# Substitutions in an antibody Fv designed against ribosomal protein uL13

The starting design was an antibody Fv, made of heavy-chain (HC) and light-chain (LC) variable domains, that sat on a mostly loop-built surface of large ribosomal subunit protein uL13. All structures and effects on binding described here came from computation, not experiment.

Target: MRTYSPKPGDVTRQWHVIDAQDVVLGRLATTAASILRGKHKPIYAPHVDTGDFVIIINADKVHLSGNKRTQKMAYRHSGYPGGLRSVRYDELLDKNPEKAVEKAIKGMLPKNSLGRQMLSKLKVYKGDQHPHGAQQPQPFEITQVAQ

Starting design: VH: QVQLQQSDAELVKPGASVKISCKASGYDFEDFYLHWVKQKPEQGLEWIGYILHDEDNTKYNEKFKGKATLTADKSSSTAYMQLNSLTSEDSAVYFCKMGPPAYWGQGTTLTVSS VL: DIVMTQSQKFMSTSLGNRVSVTCKASQNVSNSVAWFQQKPGQSPKTLIYSATLRKSGVPDRFTGSGSGTDFTLTINNVQSEDLAEYFCQQTSSYPRTFGGGTKLEIK

Structure prediction before any mutation:
């Protein structure tokens, strides 16, 4: 039973940076989603955004598992009637790794306005540089076991 | 806590083969590359290759193709490196590592001697 | 192959001083550089990854800087336990390659 439900003004948010190199996409995405949702915090509540900001660097060096590389499809809508488009995830990762990682994380967030708010705290970069130095982001070591 | 426990030191004769193990714990073995590195005194560190939980997901430094074979057993979270046709040039300390950030095994000393 | 050059093979300093270990890549590796500490008879220990990110448990007197081709590991307030060899590694492309090492001695 939860005894505390945080209000929006009660939440302090930290910035984390995660190096995506040498890790499978699924592990990266679950880790990032957990931080964005705030599941690492004692004040976590499923209907309140208690999460932190996440910077992902080296998105171009993440690993896509073999079956998912050739069989998994990413979908987008063109905005026209009948406009659903699909692309193989390995092709998306090769051409736009930032989008591929973002879509994988988005798929693990709530499909509502709360989830869109959580996603807005995600910053994904294919290289290992980012413009968020002023926020003093702290390294997050992805090898921690997800709870 | 991430730990990489390697097999004991080996003393072998030229021409033989050896299989070095690296048992992983404290993380999900199949979600991260595991790398192998060779260190000789005065010659520094050389990257041998990586494996992602099976032989279909390997990459080798060209210098070690034919010398090293990387395999893994996900059920025991253990990676293996087999070194073939050993010569004195293969005498070294061999490390496994994973990351980022990198965590290193304790090293396995291989001595190839007549 | 990308060559990582540590031009200083040997450095000597006194306790409390600040030292800088340099590493130069033969081509642009962005921030894809790690720094390792290795004491005699031990395995390497990671200090810095992605050029500037400190691994958890590493004292904040160790800092990494640089991007592109020129990288620096700085040790502030050198302690006796910092007697070691320091290596850089680029992780930008395969084969991943290491610098030749810099041995730090403390007078």
């Amino acid at each position: 039973m939860r005894t505390y439900s945080p209000k929006p003004g009660d939440v302090t948010r930290q910035w984390h940076v995660i190096d995506a190199q040498d890790v499978v996409l699924g592990r990266l995405a679950t880790t990032a989603a957990s931080i964005l949702r705030g599941k690492h915090k004692p004040i976590y509540a499923p209907h309140v955004d208690t999460g932190d900001f996440v910077i992902i660097i080296n998105a171009d060096k993440v690993h896509l598992s073999g079956n998912k590389r050739t069989q998994k499809m990413a979908y987008r809508h063109s905005g026209y009637p009948g406009g659903l488009r699909s692309v193989r995830y390995d092709e998306l990762l090769d051409k736009n790794p930032e989008k591929a990682v973002e879509k994988a994380i988005k798929g693990m967030l709530p499909k509502n306005s709360l989830g869109r708010q959580m996603l807005s705290k995600l910053k994904v970069y294919k290289g290992d540089q980012h413009p968020h130095g002023a926020q003093q982001p702290q390294p997050f070591e992805i090898t921690q076991v997800a709870q | 806590q991430v730990q990489l426990q390697q097999s004991d030191a080996e003393l072998v004769k030229p021409g033989a083969s050896v299989k070095i193990s690296c048992k992983a714990s404290g993380y999900d073995f199949e979600d991260f590359y595991l790398h192998w590195v060779k260190q000789k005194p005065e010659q520094g560190l050389e990257w041998i290759g990586y494996i992602l939980h099976d032989e279909d997901n390997t990459k080798y430094n060209e210098k070690f193709k034919g010398k090293a074979t990387l395999t893994a057993d996900k059920s025991s979270s253990t990676a293996y490196m087999q070194l073939n046709s050993l010569t004195s040039e293969d005498s070294a300390v061999y490390f496994c590592k994973m990351g980022p950030p990198a965590y290193w095994g304790q090293g396995t000393t291989l001595t190839v001697s007549s | 192959d990308i060559v990582m050059t540590q031009s200083q093979k040997f450095m000597s300093t006194s306790l409390g001083n600040r030292v800088s270990v340099t590493c130069k890549a033969s081509q642009n590796v962005s921030n894809s550089v790690a720094w390792f500490q290795q004491k005699p008879g031990q395995s390497p220990k990671t200090l810095i990854y992605s050029a500037t990110l400190r691994k958890s448990g590493v004292p904040d007197r160790f800092t990494g800087s640089g991007s592109g081709t020129d990288f620096t590991l700085t040790i502030n307030n050198v302690q006796s336990e910092d007697l070691a060899e320091y290596f850089c590694q680029q992780t930008s492309s395969y084969p991943r390659t290491f610098g030749g090492g810099t041995k730090l001695e403390i007078k």

Numbering runs sequentially along each chain, and residues without an HC or LC label belong to the target.

The loop from Gln21 to Val24 lay at the centre of the interface, held by CDR-H1, CDR-H3 and CDR-L3. Acidic residues of CDR-H1 paired with Arg27 on a helix, and CDR-H2 reached Val24 and His63. CDR-L1 met Asp128 and Gln129, while CDR-L2 stretched from Asp19 to Glu141.

## Design 1: HC E55N

HC Glu55, in CDR-H2, made no steady contact with the target. Replacing it with asparagine was predicted to weaken binding greatly. The new side chain also found no partner, but Asp22 lost its hydrogen bonds to HC His35 and the backbone of HC Tyr33, while the LC gained bonds to Asn58 and Asp128. The effect was presumably indirect, as local contacts did not explain it.

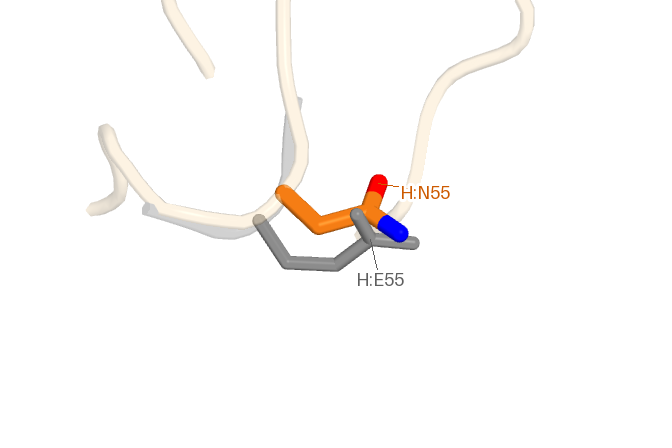
HC E55N, with the old binder laid onto the new pose and the old side chain gray and the new orange; target residues, blue in other close-ups, are too distant to be drawn. In every panel, a dashed line is a polar contact in that particular model; a bond that most other predictions lack is treated as absent in the text.

## Design 2: HC L52N

HC Leu52, also in CDR-H2, packed against Val24 and His63. With asparagine here, the design came out far behind in the prediction and could not be placed reliably on the target. A shorter, polar side chain was probably a poor cover for the nonpolar Val24.

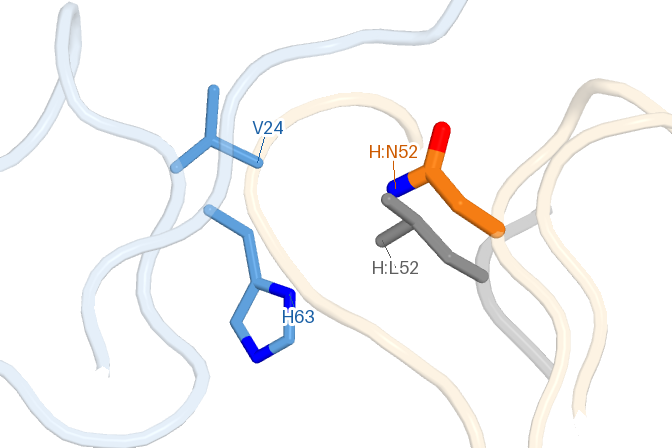
HC L52N beside Val24 and His63.

## Design 3: HC F32V and LC R54L

HC Phe32, in CDR-H1, nestled among Val23, Arg27, Ile142 and Thr143, whereas LC Arg54, in CDR-L2, only grazed Pro139. The pair of substitutions was expected to hurt badly. HC Val32 scarcely reached Arg27, and LC Leu54 stayed peripheral. The pose shifted, and HC Asp31 lost its salt bridge to Arg27 and its backbone bond to Val24. Removal of the large ring was the likelier cause, although neither substitution was tested alone.

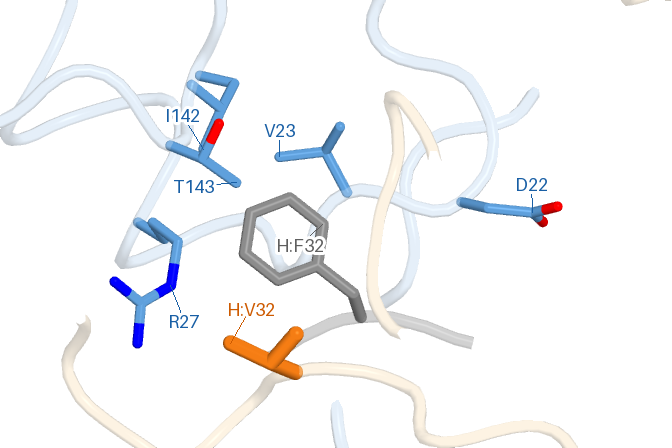
HC F32V with Asp22, Val23, Arg27, Ile142 and Thr143.

## Design 4: HC Y33K and HC Y103F

HC Tyr33, in CDR-H1, made a backbone-to-backbone hydrogen bond with Asp22, packed on Asp22 and His63, and also hydrogen-bonded to His63. HC Tyr103, in CDR-H3, bonded to Glu141. Predicted binding was essentially unchanged, and the starting design was retained. HC Lys33 preserved the backbone bond and the packing, but the side-chain bonds to His63 and Glu141 disappeared, suggesting that neither tyrosine hydroxyl was essential.

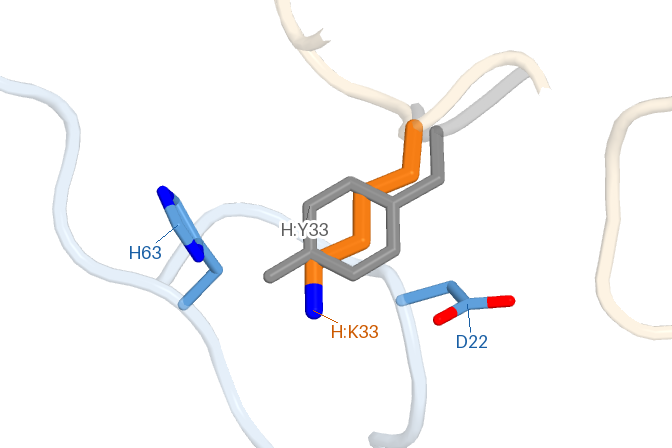
HC Y33K next to Asp22 and His63.

## Design 5: LC S50R

LC Ser50, in CDR-L2, hydrogen-bonded to Asp19. The arginine variant was predicted to bind far worse, and no dependable pose emerged. Although arginine complements aspartate in charge, it may have been too long for a space that serine already spanned.

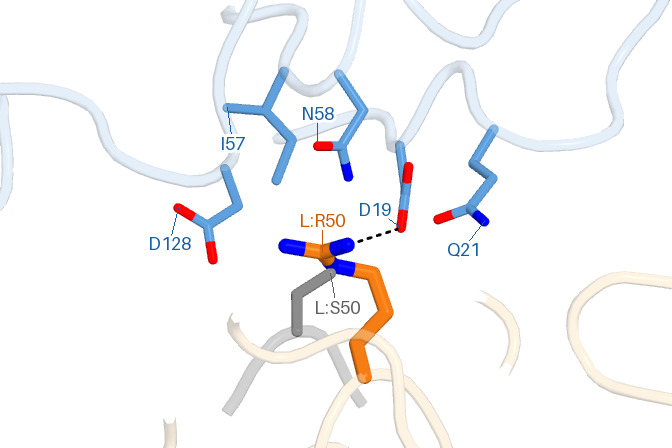
LC S50R with Asp19, Gln21, Ile57, Asn58 and Asp128.

## Design 6: LC S30G

LC Ser30, in CDR-L1, only brushed Asp128. Glycine came out ahead in the prediction, making this the best design so far and the basis for subsequent substitutions. LC Gly30 lay lightly against Asp128 and Gln129, and HC His35 gained packing on Asp22. Glycine's backbone freedom may have helped the loop settle, but the contacts offered little explanation.

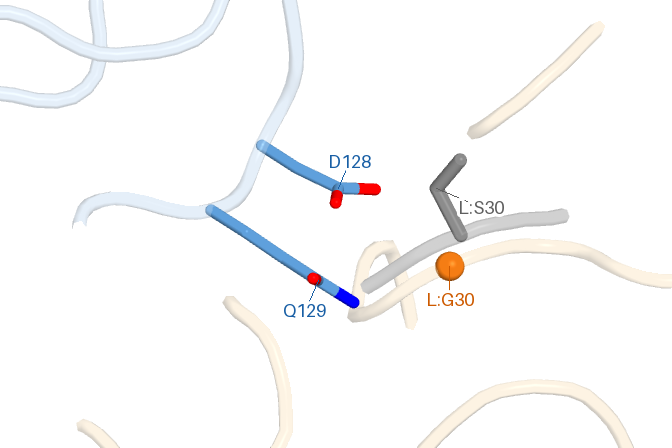
LC S30G near Asp128 and Gln129.

## Design 7: LC Y49K and LC S50T

The framework residue LC Tyr49 skimmed Asp19, Pro139, Phe140 and Glu141, and its neighbour LC Ser50 bonded to Asp19. Together, the substitutions were predicted to weaken binding sharply, leaving the pose uncertain. Threonine's extra methyl group may have crowded the site, as suspected for arginine, but loss of the tyrosine ring could equally have been responsible.

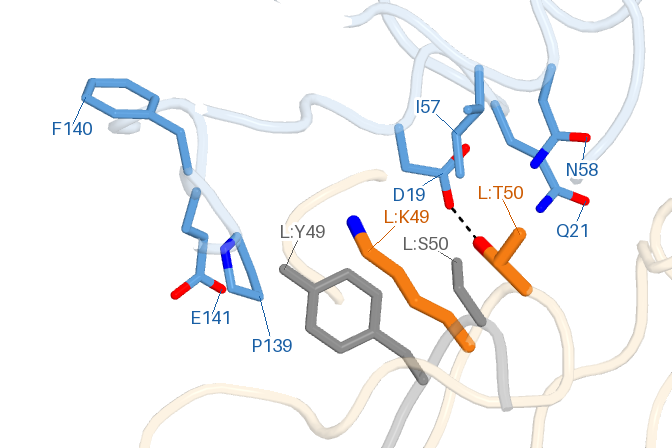
LC S50T and LC Y49K with Asp19, Gln21, Ile57, Asn58 and Pro139 to Glu141.

## Design 8: HC D28T and LC R96Y

HC Asp28, in CDR-H1, packed and formed a salt bridge with Arg27. LC Arg96, in CDR-L3, formed a salt bridge with Asp22 and a hydrogen bond with Gln21. This design fell far behind the best so far in the prediction. HC Thr28 and LC Tyr96 hydrogen-bonded to Arg27 and Gln21, respectively, but both salt bridges were gone. New CDR-H2 bonds to Ser65 and Gly66 apparently could not make up for the lost charge pairing, though each substitution's share was unresolved.

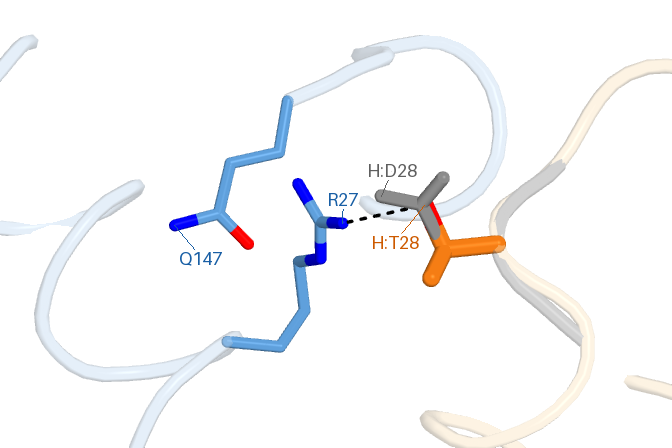
HC D28T with Arg27 and Gln147.

## Design 9: LC S56F

LC Ser56, in CDR-L2, bonded to Glu141 through its backbone and to Glu141 and Gln144 through its side chain. Phenylalanine was expected neither to help nor to hurt, and was not kept. Only the backbone bond survived at this position, implying that the hydroxyl mattered little and that there was room for a ring.

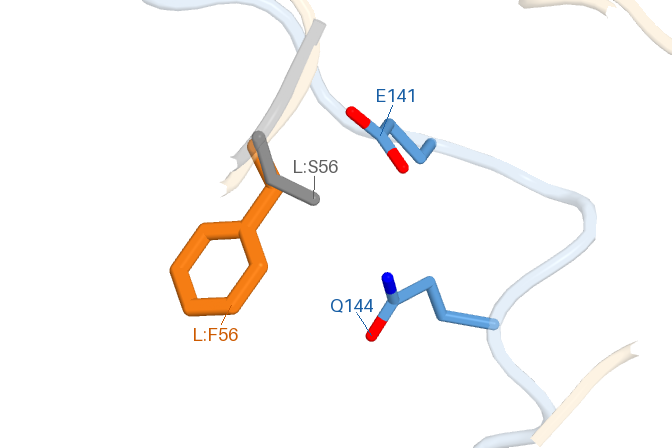
LC S56F beside Glu141 and Gln144.

## Design 10: HC Y33L and LC N31K

HC Tyr33 still bonded to and packed on Asp22 and His63. LC Asn31, in CDR-L1, packed on Asp128 and Gln129, bonding to the former through its backbone and the latter through its side chain. The double variant was predicted to bind better and became the best design so far, with both substitutions carried forward.

HC Leu33 kept the backbone bond and packing, without the bond to His63. LC Lys31 kept the backbone bond to Asp128 and packing on Gln129, while some HC packing on Val24, Arg27 and His63 was lost. Leucine may have fitted more comfortably, or lysine may have benefited from the nearby charge of Asp128, although no salt bridge appeared. Neither could be credited alone.

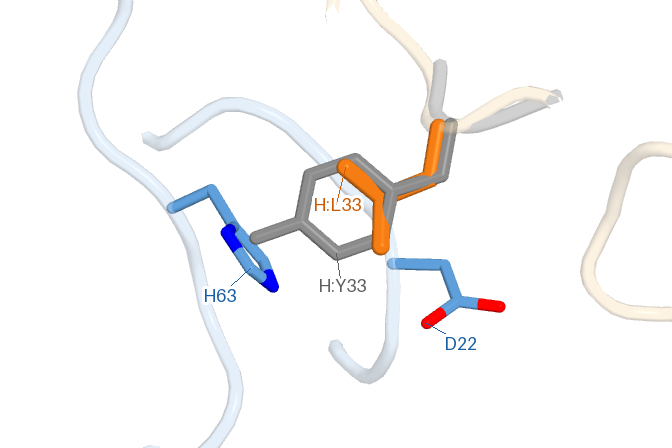
HC Y33L between Asp22 and His63.

## Design 11: HC Y27E and LC S32G

HC Tyr27, in CDR-H1, made only glancing contact with Thr143, while LC Ser32, in CDR-L1, bonded to Asp128 through both backbone and side chain. The prediction put this design level with the best so far, which was retained. HC Glu27 merely approached Arg27 and Gln147, LC Gly32 lost the bonds to Asp128, and LC Ser50 released Asp19. Gains elsewhere, including LC Lys31 packing on Asp128 and an LC Thr91 backbone bond to Gln21, may have offset these losses.

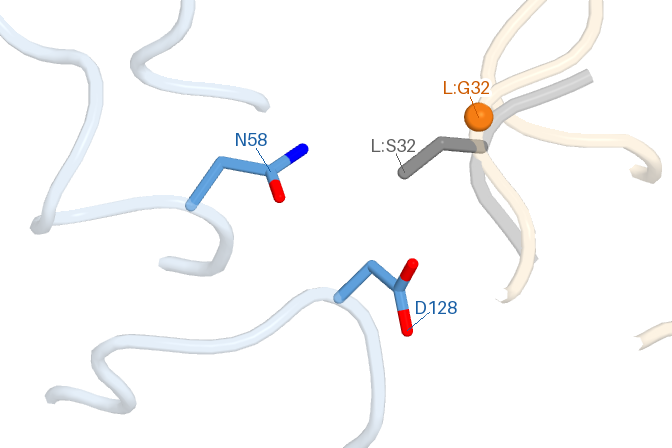
LC S32G with Asn58 and Asp128.

## Design 12: HC L33M and LC T91I

HC Leu33 held Asp22 and His63 as described, and LC Thr91, in CDR-L3, lay just within reach of Gln21 and Lys61. These substitutions were expected to hurt binding. HC Met33 reproduced the leucine's contacts and LC Ile91 packed on Gln21. Packing on Arg27 and His63 returned elsewhere, but HC His35 no longer packed on Asp22. Isoleucine may have been too bulky and nonpolar beside Gln21, though a cost from the flexible methionine could not be excluded.

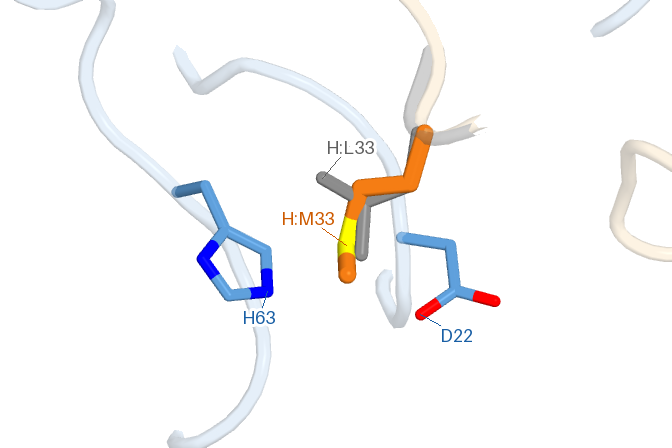
HC L33M with Asp22 and His63.

## Design 13: LC S56T and LC S92T

LC Ser56 now held Glu141 through its backbone alone, and LC Ser92, in CDR-L3, grazed Lys61. Predicted binding stayed about the same, so neither threonine was adopted. LC Thr56 added a side-chain bond to Glu141, and LC Thr92 remained marginal. As with phenylalanine, the side chain at LC position 56 seemed to count for little.

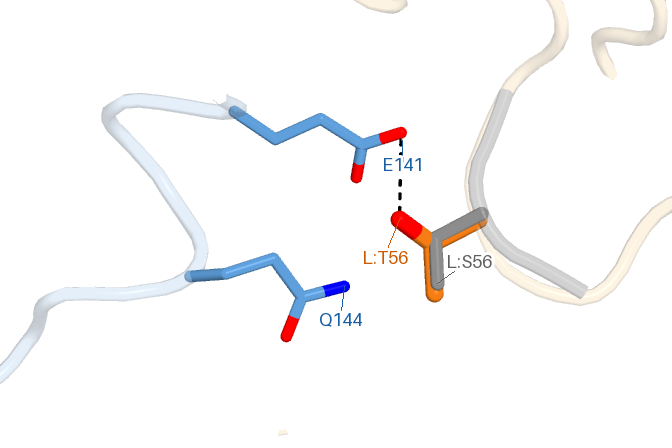
LC S56T near Glu141 and Gln144.

## Design 14: HC L33W and LC R96L

HC Leu33 packed on Asp22 and His63 and bonded to the Asp22 backbone. LC Arg96 packed on and bonded to Gln21 and formed its salt bridge with Asp22. The variant was predicted to bind much worse and had no trustworthy pose. Tryptophan may have exceeded the space that accommodated tyrosine, and leucine could not replace arginine's polar interactions. Both designs lacking LC Arg96 fell far behind in the prediction, but each carried another substitution.

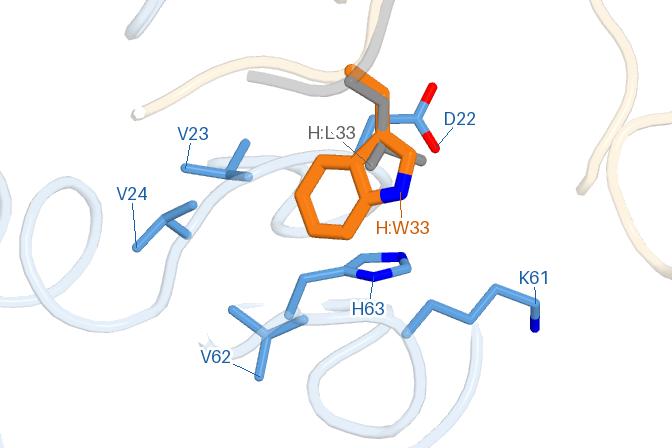
HC L33W, laid onto the earlier design's pose, with Asp22 to Val24 and Lys61 to His63.

## The final design

Design 10 was the best overall, combining LC S30G, LC N31K and HC Y33L. It was predicted to bind far better than the starting design, with a confidently modelled interface.

Final design: VH: QVQLQQSDAELVKPGASVKISCKASGYDFEDFLLHWVKQKPEQGLEWIGYILHDEDNTKYNEKFKGKATLTADKSSSTAYMQLNSLTSEDSAVYFCKMGPPAYWGQGTTLTVSS VL: DIVMTQSQKFMSTSLGNRVSVTCKASQNVGKSVAWFQQKPGQSPKTLIYSATLRKSGVPDRFTGSGSGTDFTLTINNVQSEDLAEYFCQQTSSYPRTFGGGTKLEIK

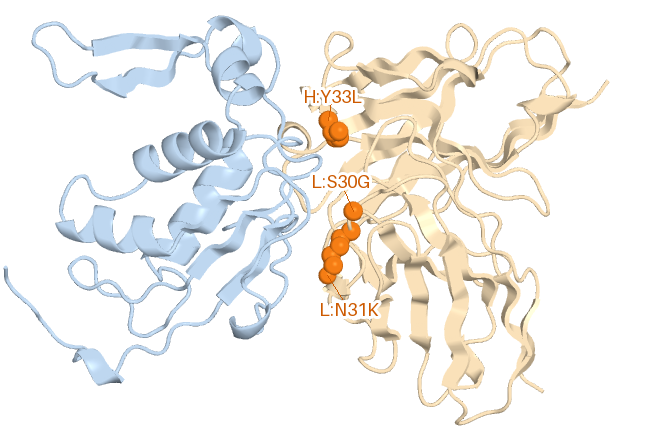
The final complex, with the target pale blue, the binder pale orange and side chains that differ from the start as orange spheres.

## What the predictions favor against uL13

The predictions favored preserving the grip on Gln21 to Val24 and Arg27. The clearest single-substitution evidence supported nonpolar leucine at HC 52 against Val24 and small serine at LC 50 beside Asp19. Paired substitutions pointed, less conclusively, to a large aromatic residue at HC 32 among Val23, Ile142 and Thr143, arginine at LC 96 for Gln21 and Asp22, and an acidic residue at HC 28 for Arg27. HC Asp31 and HC His35 contributed to this grip but were never varied.

HC 33 bonded to Asp22 through its backbone and accepted several side chains, with leucine in the best design. Near Asp128 and Gln129, glycine was favored at LC 30, and lysine at LC 31 in combination with HC Leu33. LC 56 was permissive.

The predictions argued against enlarging LC 50, making HC 52 polar, shrinking HC 32 or removing the charged partners of Asp22 and Arg27. They also favored keeping HC Glu55, whose replacement was costly even though it had no steady contact with the target.